# Reshaping a nanobody against a molybdopterin synthase sulfur carrier

The starting design was a nanobody that sat with its CDR2 against the strands and neighboring loops of its target, the sulfur carrier subunit of a bacterial molybdopterin synthase. Its CDR1 and CDR3 lay by the target's C-terminal tail. Every structure and outcome here is a model's prediction, unverified by experiment.

Target sequence: MKNKVLFFGILEDIVGSKELIISESNSSDELLKNIKKQYPELENKTFQIAVNQQIINTNTTLNDGDEIALLPPFAGG

Starting nanobody: EVQLVESGGGLVQTGDSLRLSCAASGSVSSDDAMAWFRQAPGKQRELVARVVYSRYTQYADFAKVRFTISRDTAKQTVYLQMSSLRPEDTAVYYCAVLKITRAYWGQGTQVTVSS

Predicted complex (target, then binder):
């Protein structure tokens, strides 16, 4: 299982890339855990996550080829 | 500085559709979020939908099935297509441009849904 993960704004700067390919994650929570293990500075940042262009607020099952985006937060809540 | 003008509101009947439009003037980047909020009498303003980076969408639970947000970045315009309208959708609908540090708001457009 492979998923492309896109990084926006300050998150791109922290990771040093616009995108990574992440393997062997079955859920959004598991994927985030794997990314934060590789990039610990992300533990200190607030961001939203989108799966296939839809912003999620709960743990979501991932399928092969799903596109993930990590998005900085915006004002207005 | 950003200024926002909403249009398309009005009085409609239950089950009708409406399309709201909001044109932004000033400095709006494709990286900014654009959003619709609403406020009914006696209630707090609530998110209806937003789009960030011109492609990632978020909807309130009440809007997920019946409303669609879209954005024309070239025109600096955001739309809200509302279908199957109900009396509880009666509210002032506000357009917003959301930047990381601050939000800009329109004056609002009234939507009234009669039974």
């Amino acid at each position: 299982m492979k998923n492309k993960v896109l990084f926006f704004g300050i998150l791109e700067d922290i990771v040093g890339s616009k995108e990574l390919i992440i393997s062997e994650s079955n859920s959004s929570d598991e994927l985030l855990k794997n990314i934060k293990k590789q990039y610990p500075e992300l533990e200190n940042k607030t961001f939203q996550i989108a799966v296939n262009q839809q912003i999620i607020n709960t743990n979501t099952t991932l399928n092969d080829g799903d596109e993930i985006a990590l998005l900085p937060p915006f004002a207005g809540g | 500085e950003v200024q926002l003008v909403e249009s398309g509101g009005g009085l409609v009947q239950t089950g009708d559709s409406l399309r709201l439009s909001c044109a932004a003037s000033g400095s709006v980047s494709s990286d900014d979020a654009m959003a619709w909020f609403r406020q009914a009498p006696g209630k707090q303003r609530e998110l209806v939908a937003r789009v960030v980076y011109s492609r990632y969408t978020q909807y309130a639970d009440f809007a997920k099935v019946r409303f669609t947000i879209s954005r024309d970045t070239a025109k600096q315009t955001v739309y809200l297509q509302m279908s199957s309208l109900r009396p509880e959708d009666t509210a002032v609908y506000y357009c917003a441009v959301l930047k990381i540090t601050r939000a800009y708001w329109g004056q609002g457009t009234q939507v009234t849904v009669s039974s």

Numbering runs sequentially along each chain and follows no antibody scheme. In CDR2, Tyr53 and Tyr56 covered a largely hydrophobic patch around target Phe8 and Leu71. Binder Arg55 formed a salt bridge with target Glu67, and the backbone of Thr57 paired with that of target Gln53 and Ile55. Along the tail, binder Ala33 and Val52 rested against Phe74, while Lys99 hydrogen-bonded to Ala75.

Each variant was built on the best design so far, the incumbent, and compared with it.

## Arg50 to Tyr

With Arg50 to Tyr in place, predicted binding was weaker than for the starting design. This CDR2 arginine had hydrogen-bonded to the backbone of target Gly77, and the variant could not be placed reliably. A rigid ring is probably a poor substitute for a flexible, positive side chain reaching toward the end of the tail. Arg50 stayed.

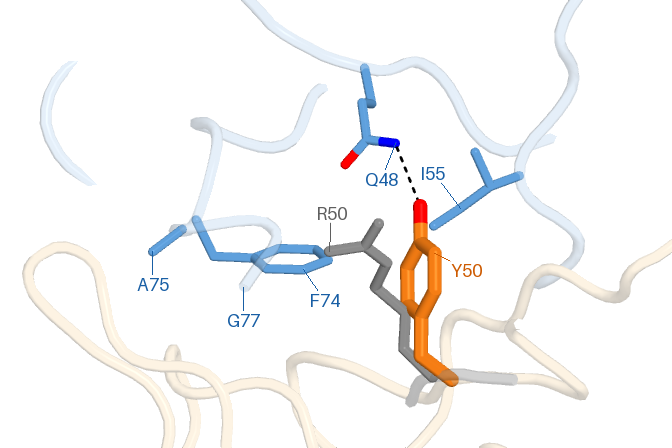
Arg50 to Tyr near target Gln48, Phe74 and Gly77, with the old side chain in gray, the new one in orange and target residues in blue. These views use one predicted model apiece and draw its polar contacts as dashes; some don't hold up in repeat predictions, and the text doesn't count them.

## Tyr53 to Phe

In silico, Tyr53 to Phe raised affinity for the target. The CDR2 ring kept its neighbors, target Phe8, Leu71, Pro72 and Phe74, and binder Ile100 in CDR3 gained contact with Pro72 and Phe74. The replacement removed only a hydroxyl, which is costly to bury without a partner and may have been a liability in such nonpolar surroundings. This variant became the incumbent.

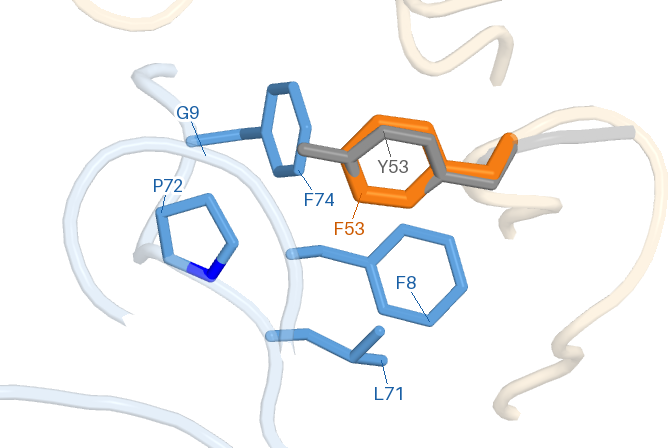
Tyr53 to Phe among target Phe8, Leu71, Pro72 and Phe74.

## Ala103 to Gln

Ala103 to Gln was expected to weaken binding greatly. The CDR3 alanine had only grazed target Ala75 and Gly76, yet with glutamine no dependable binding mode emerged. A light contact can still mark a tight space, and the longer polar side chain may have crowded the tail. Alanine was kept.

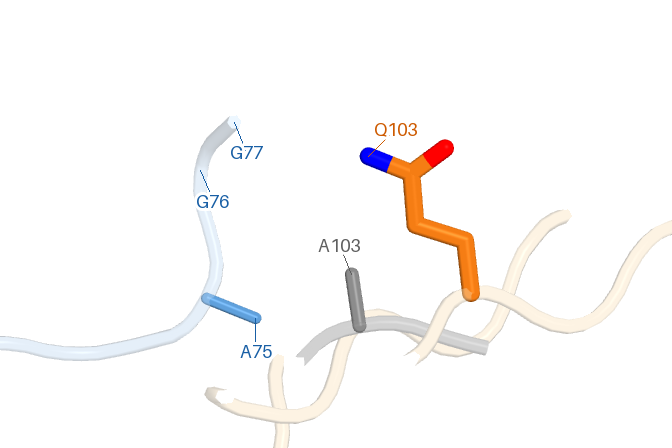
Ala103 to Gln beside target Ala75, Gly76 and Gly77.

## Leu98 to Tyr

The computed verdict on Leu98 to Tyr was reduced binding. In CDR3, leucine had leaned on target Ala75, whereas tyrosine found no lasting contact. The nanobody shifted, separating binder Ala33 from target Phe74, binder Phe53 from Phe8, and binder Arg55 from Gln53. The ring was probably too bulky to lie beside the tail, and leucine remained.

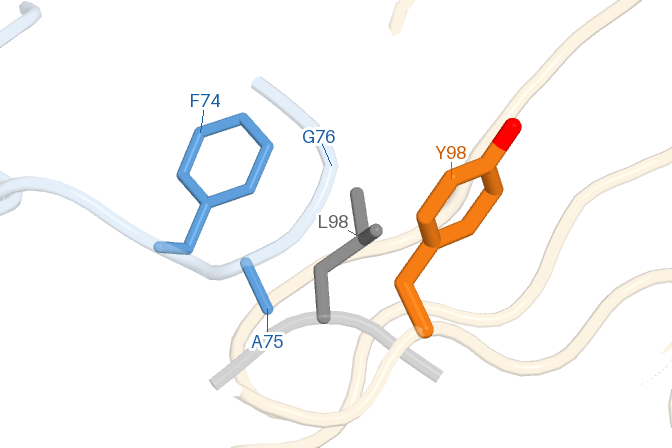
Leu98 to Tyr beside target Phe74, Ala75 and Gly76.

## Lys99 to Ser

With Lys99 to Ser in place, modelled binding was weaker than for the incumbent. Serine preserved this CDR3 position's backbone hydrogen bond with target Ala75, and the variant also showed the bond from binder Arg50 to Gly77. The contacts therefore did not explain the decline. Lysine stayed.

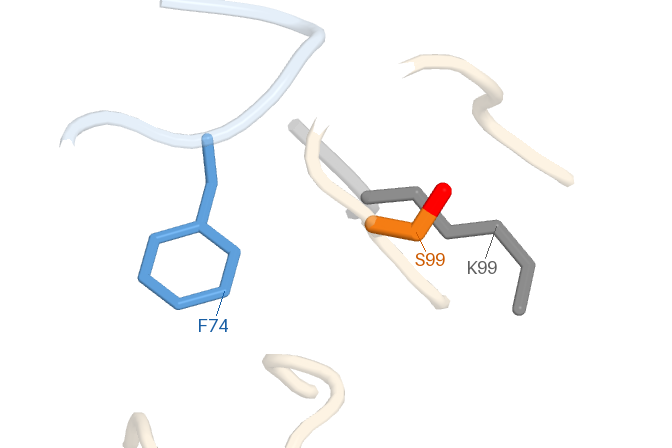
Lys99 to Ser near target Phe74.

## Gln58 to Arg

In silico, Gln58 to Arg lowered affinity sharply. The CDR2 glutamine had hydrogen-bonded to target Gln48 and lain against Ile55, and arginine left the complex without a convincing arrangement. A neutral amide can both donate and accept hydrogen bonds, so a longer, charged side chain that only donates may have been a poor match. The replacement was dropped.

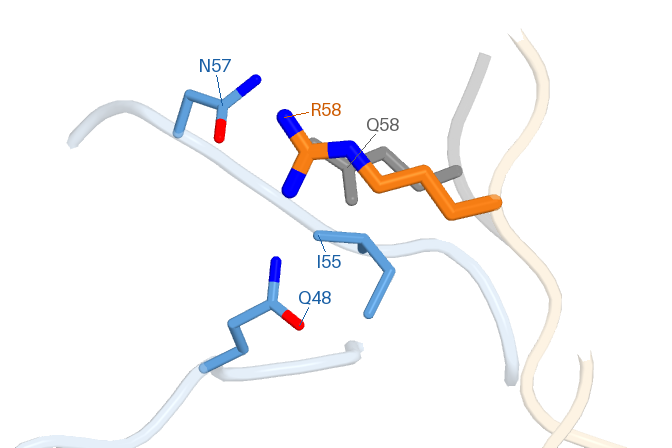
Gln58 to Arg near target Gln48, Ile55 and Asn57.

## Thr57 to Tyr

Thr57 to Tyr was expected to improve binding. Both residues made the same backbone hydrogen bonds with target Gln53 and Ile55. Elsewhere, binder Val52 reached target Leu71, and Arg50 picked up its bond to Gly77 again. Since the ring added no contact of its own, it may have helped indirectly by settling CDR2. Tyr57 joined Phe53 in the incumbent.

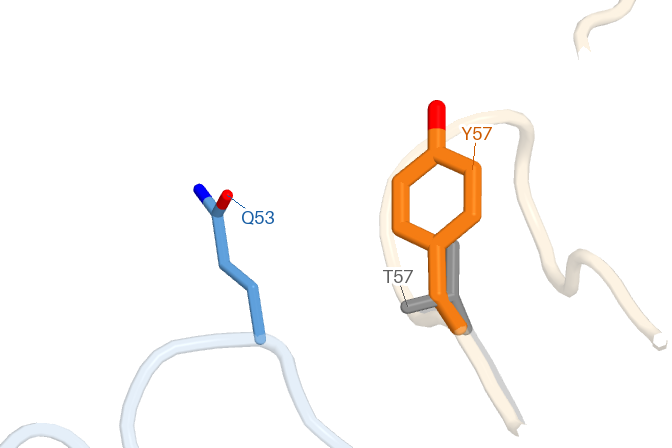
Thr57 to Tyr beside target Gln53.

## Arg55 to Thr

The computed verdict on Arg55 to Thr was greatly reduced binding. Threonine still touched target Gln53, as the CDR2 arginine had, but the salt bridge with Glu67 disappeared. A short, neutral side chain cannot supply that charge pairing, which was the likeliest cause of the loss. Arginine was retained.

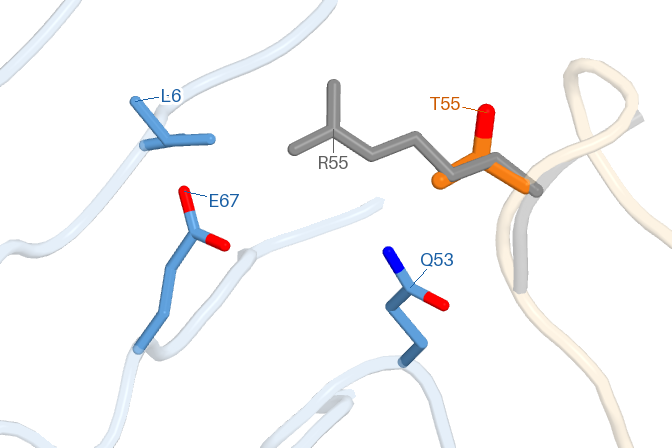
Arg55 to Thr near target Leu6, Gln53 and Glu67.

## Ala33 to Ile and Arg55 to His

With Ala33 to Ile and Arg55 to His in place, predicted binding was far weaker than for the incumbent. The variant had no trustworthy pose. Isoleucine added branched bulk where the CDR1 alanine had met target Phe74, while histidine, shorter than arginine and mostly neutral, was unlikely to sustain the bridge to Glu67. Either could have been responsible, and neither was kept.

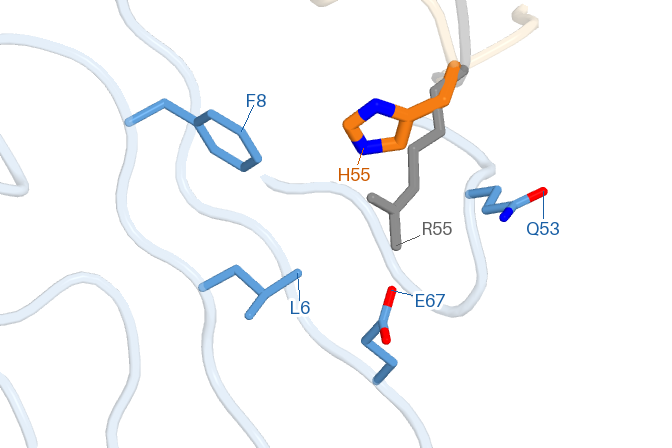
Arg55 to His near target Phe8, Gln53 and Glu67, with the variant laid onto the earlier design's pose.

## Tyr56 to Val

In silico, Tyr56 to Val lowered affinity steeply. The CDR2 tyrosine had spanned target Phe8, Ala50, Gln53, Ile55, Ala69 and Leu71, and with valine the model could not settle on a complex. Valine is hydrophobic but short, so it probably left much of this patch uncovered. The incumbent stood.

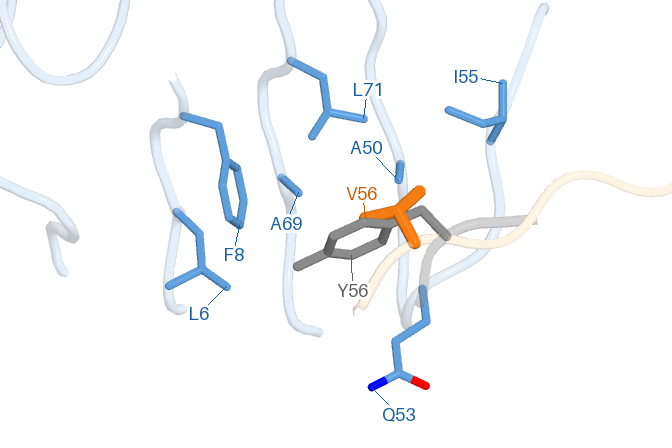
Tyr56 to Val among target Phe8, Ala50, Ile55, Ala69 and Leu71.

## Tyr57 to Asp and Ile100 to Val

Tyr57 to Asp with Ile100 to Val was expected to weaken binding severely. No reliable placement was found. Aspartate tends to disfavor extended backbone and might have disturbed the pairing of CDR2 with target Gln53 and Ile55. Valine shortened the CDR3 side chain that had rested on Pro72 and Phe74. Their effects could not be separated, and both were discarded.

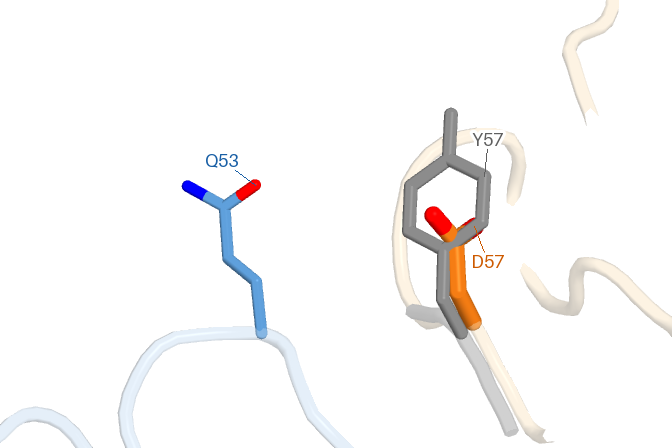
Tyr57 to Asp beside target Gln53.

## Tyr56 to Gln

The computed verdict on Tyr56 to Gln was much poorer binding. As with valine, the model found no credible pose to replace the one with tyrosine over target Phe8, Ile55 and Leu71. Glutamine reaches farther than valine, but would bring a polar amide onto a mostly greasy surface. Length alone seemed insufficient, and the incumbent was unchanged.

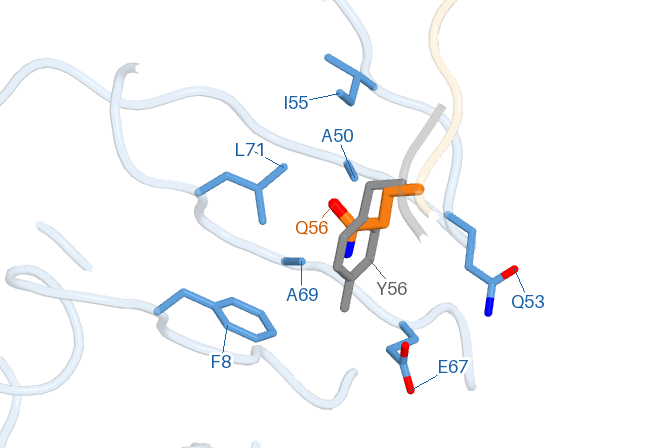
Tyr56 to Gln among target Phe8, Ile55, Ala69 and Leu71, with the variant laid onto the earlier design's pose.

## Ala33 to Gly and Tyr56 to Leu

With Ala33 to Gly and Tyr56 to Leu in place, predicted binding was stronger than for the incumbent. Glycine only brushed target Phe74. Leucine, longer than valine and less polar than glutamine, kept tyrosine's contacts apart from Ala50.

The surrounding interface also rearranged. Binder Arg50 traded target Gly77 for a hydrogen bond with Gln48, Arg55 moved its packing from Gln53 to Phe8, and Leu98 met Phe74, while Val52 let go of Leu71. The smaller side chains may have let the nanobody seat differently, though this variant alone could not apportion the credit. Both replacements were carried forward.

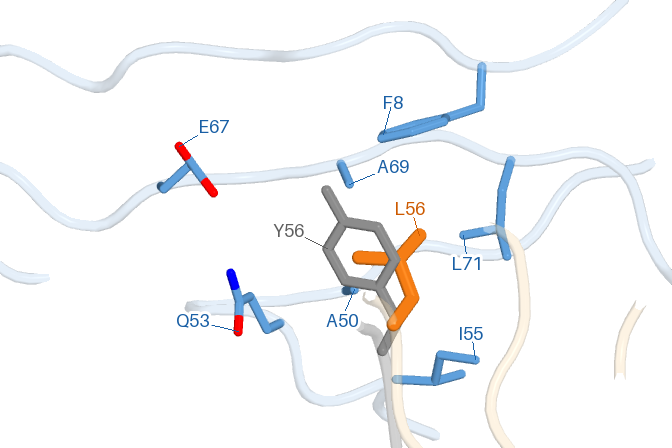
Tyr56 to Leu among target Phe8, Gln53, Ile55, Ala69 and Leu71.

## Gly33 to Ala

In silico, Gly33 to Ala lowered affinity by a wide margin. The restored CDR1 methyl pressed on target Phe74, and binder Val52 regained Leu71, so the added contacts did not account for the result. The reversal did show that glycine mattered in the model when Leu56 was present, perhaps by leaving room for Phe74 or letting the loop flex. Gly33 stayed.

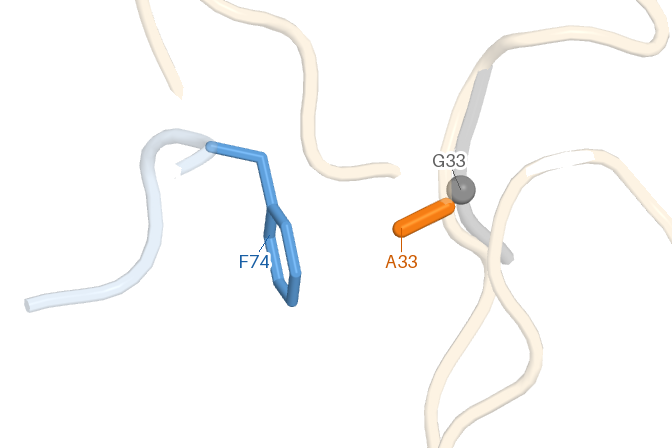
Gly33 to Ala beside target Phe74.

## Asp32 to Ser and Leu98 to Phe

Asp32 to Ser with Leu98 to Phe was expected to weaken binding substantially. The CDR1 aspartate had skimmed target Phe74 and the CDR3 leucine had sat against it, but the variant's position was uncertain. The result echoed the earlier trouble with a ring at position 98, although losing the aspartate could also have contributed. Neither replacement was adopted.

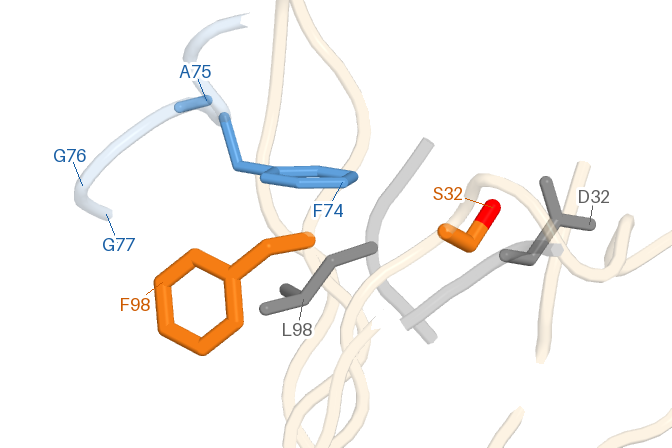
Asp32 to Ser and Leu98 to Phe near target Phe74, Ala75, Gly76 and Gly77.

## Tyr57 to Phe

The computed verdict on Tyr57 to Phe was essentially unchanged binding. The backbone hydrogen bonds with target Gln53 and Ile55 persisted, suggesting that the hydroxyl contributed little and either ring would serve. The incumbent kept its tyrosine.

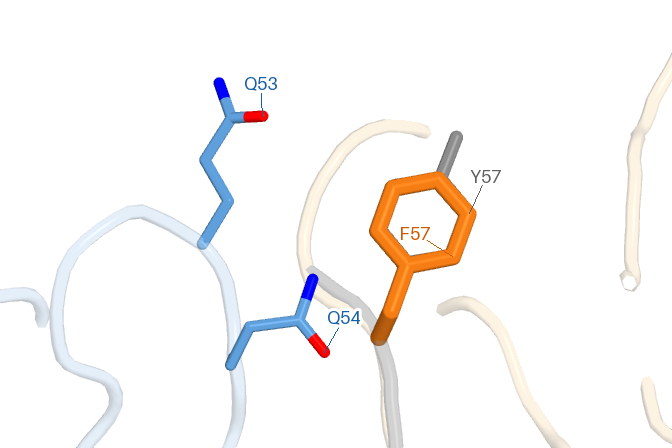
Tyr57 to Phe beside target Gln53 and Gln54.

## The final design

The best design carried Ala33 to Gly, Tyr53 to Phe, Tyr56 to Leu and Thr57 to Tyr. It was predicted to bind far better than the starting nanobody, with moderate confidence in the modelled interface.

Final nanobody: EVQLVESGGGLVQTGDSLRLSCAASGSVSSDDGMAWFRQAPGKQRELVARVVFSRLYQYADFAKVRFTISRDTAKQTVYLQMSSLRPEDTAVYYCAVLKITRAYWGQGTQVTVSS

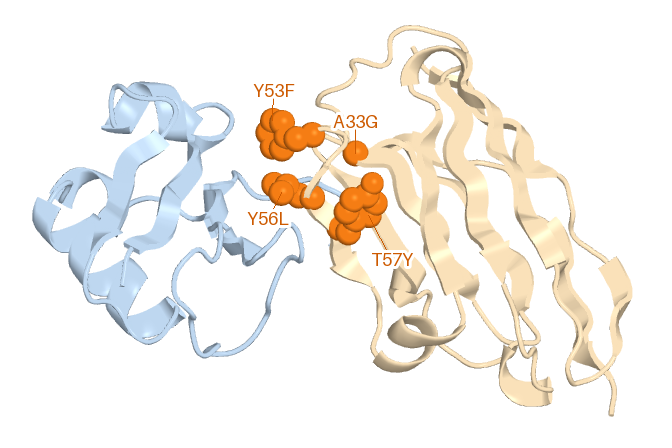
The final complex, with the target in pale blue, the binder in pale orange and the side chains that differ from the start as orange spheres.

## What this target wants from a binder

The predictions favor a CDR2 that covers the hydrophobic patch around target Phe8 and Leu71. That means phenylalanine at binder position 53 and a side chain with enough nonpolar reach at 56, where leucine did best when paired with Gly33. Position 57 pairs with target Gln53 and Ile55 through its backbone and suits an aromatic residue. Around this core, the model prefers Arg55 for target Glu67, Arg50 near Gln48, and Gln58 against Ile55.

The tail appears to need close packing with room to spare. Binder Val52, Leu98 and Ile100 gather around target Phe74, Lys99 holds the backbone of Ala75, and positions 33 and 103 are best kept small. The predictions argue against a ring at 50 or 98, serine at 99, arginine at 58, valine or glutamine at 56, and any replacement that gives up the salt bridge to Glu67.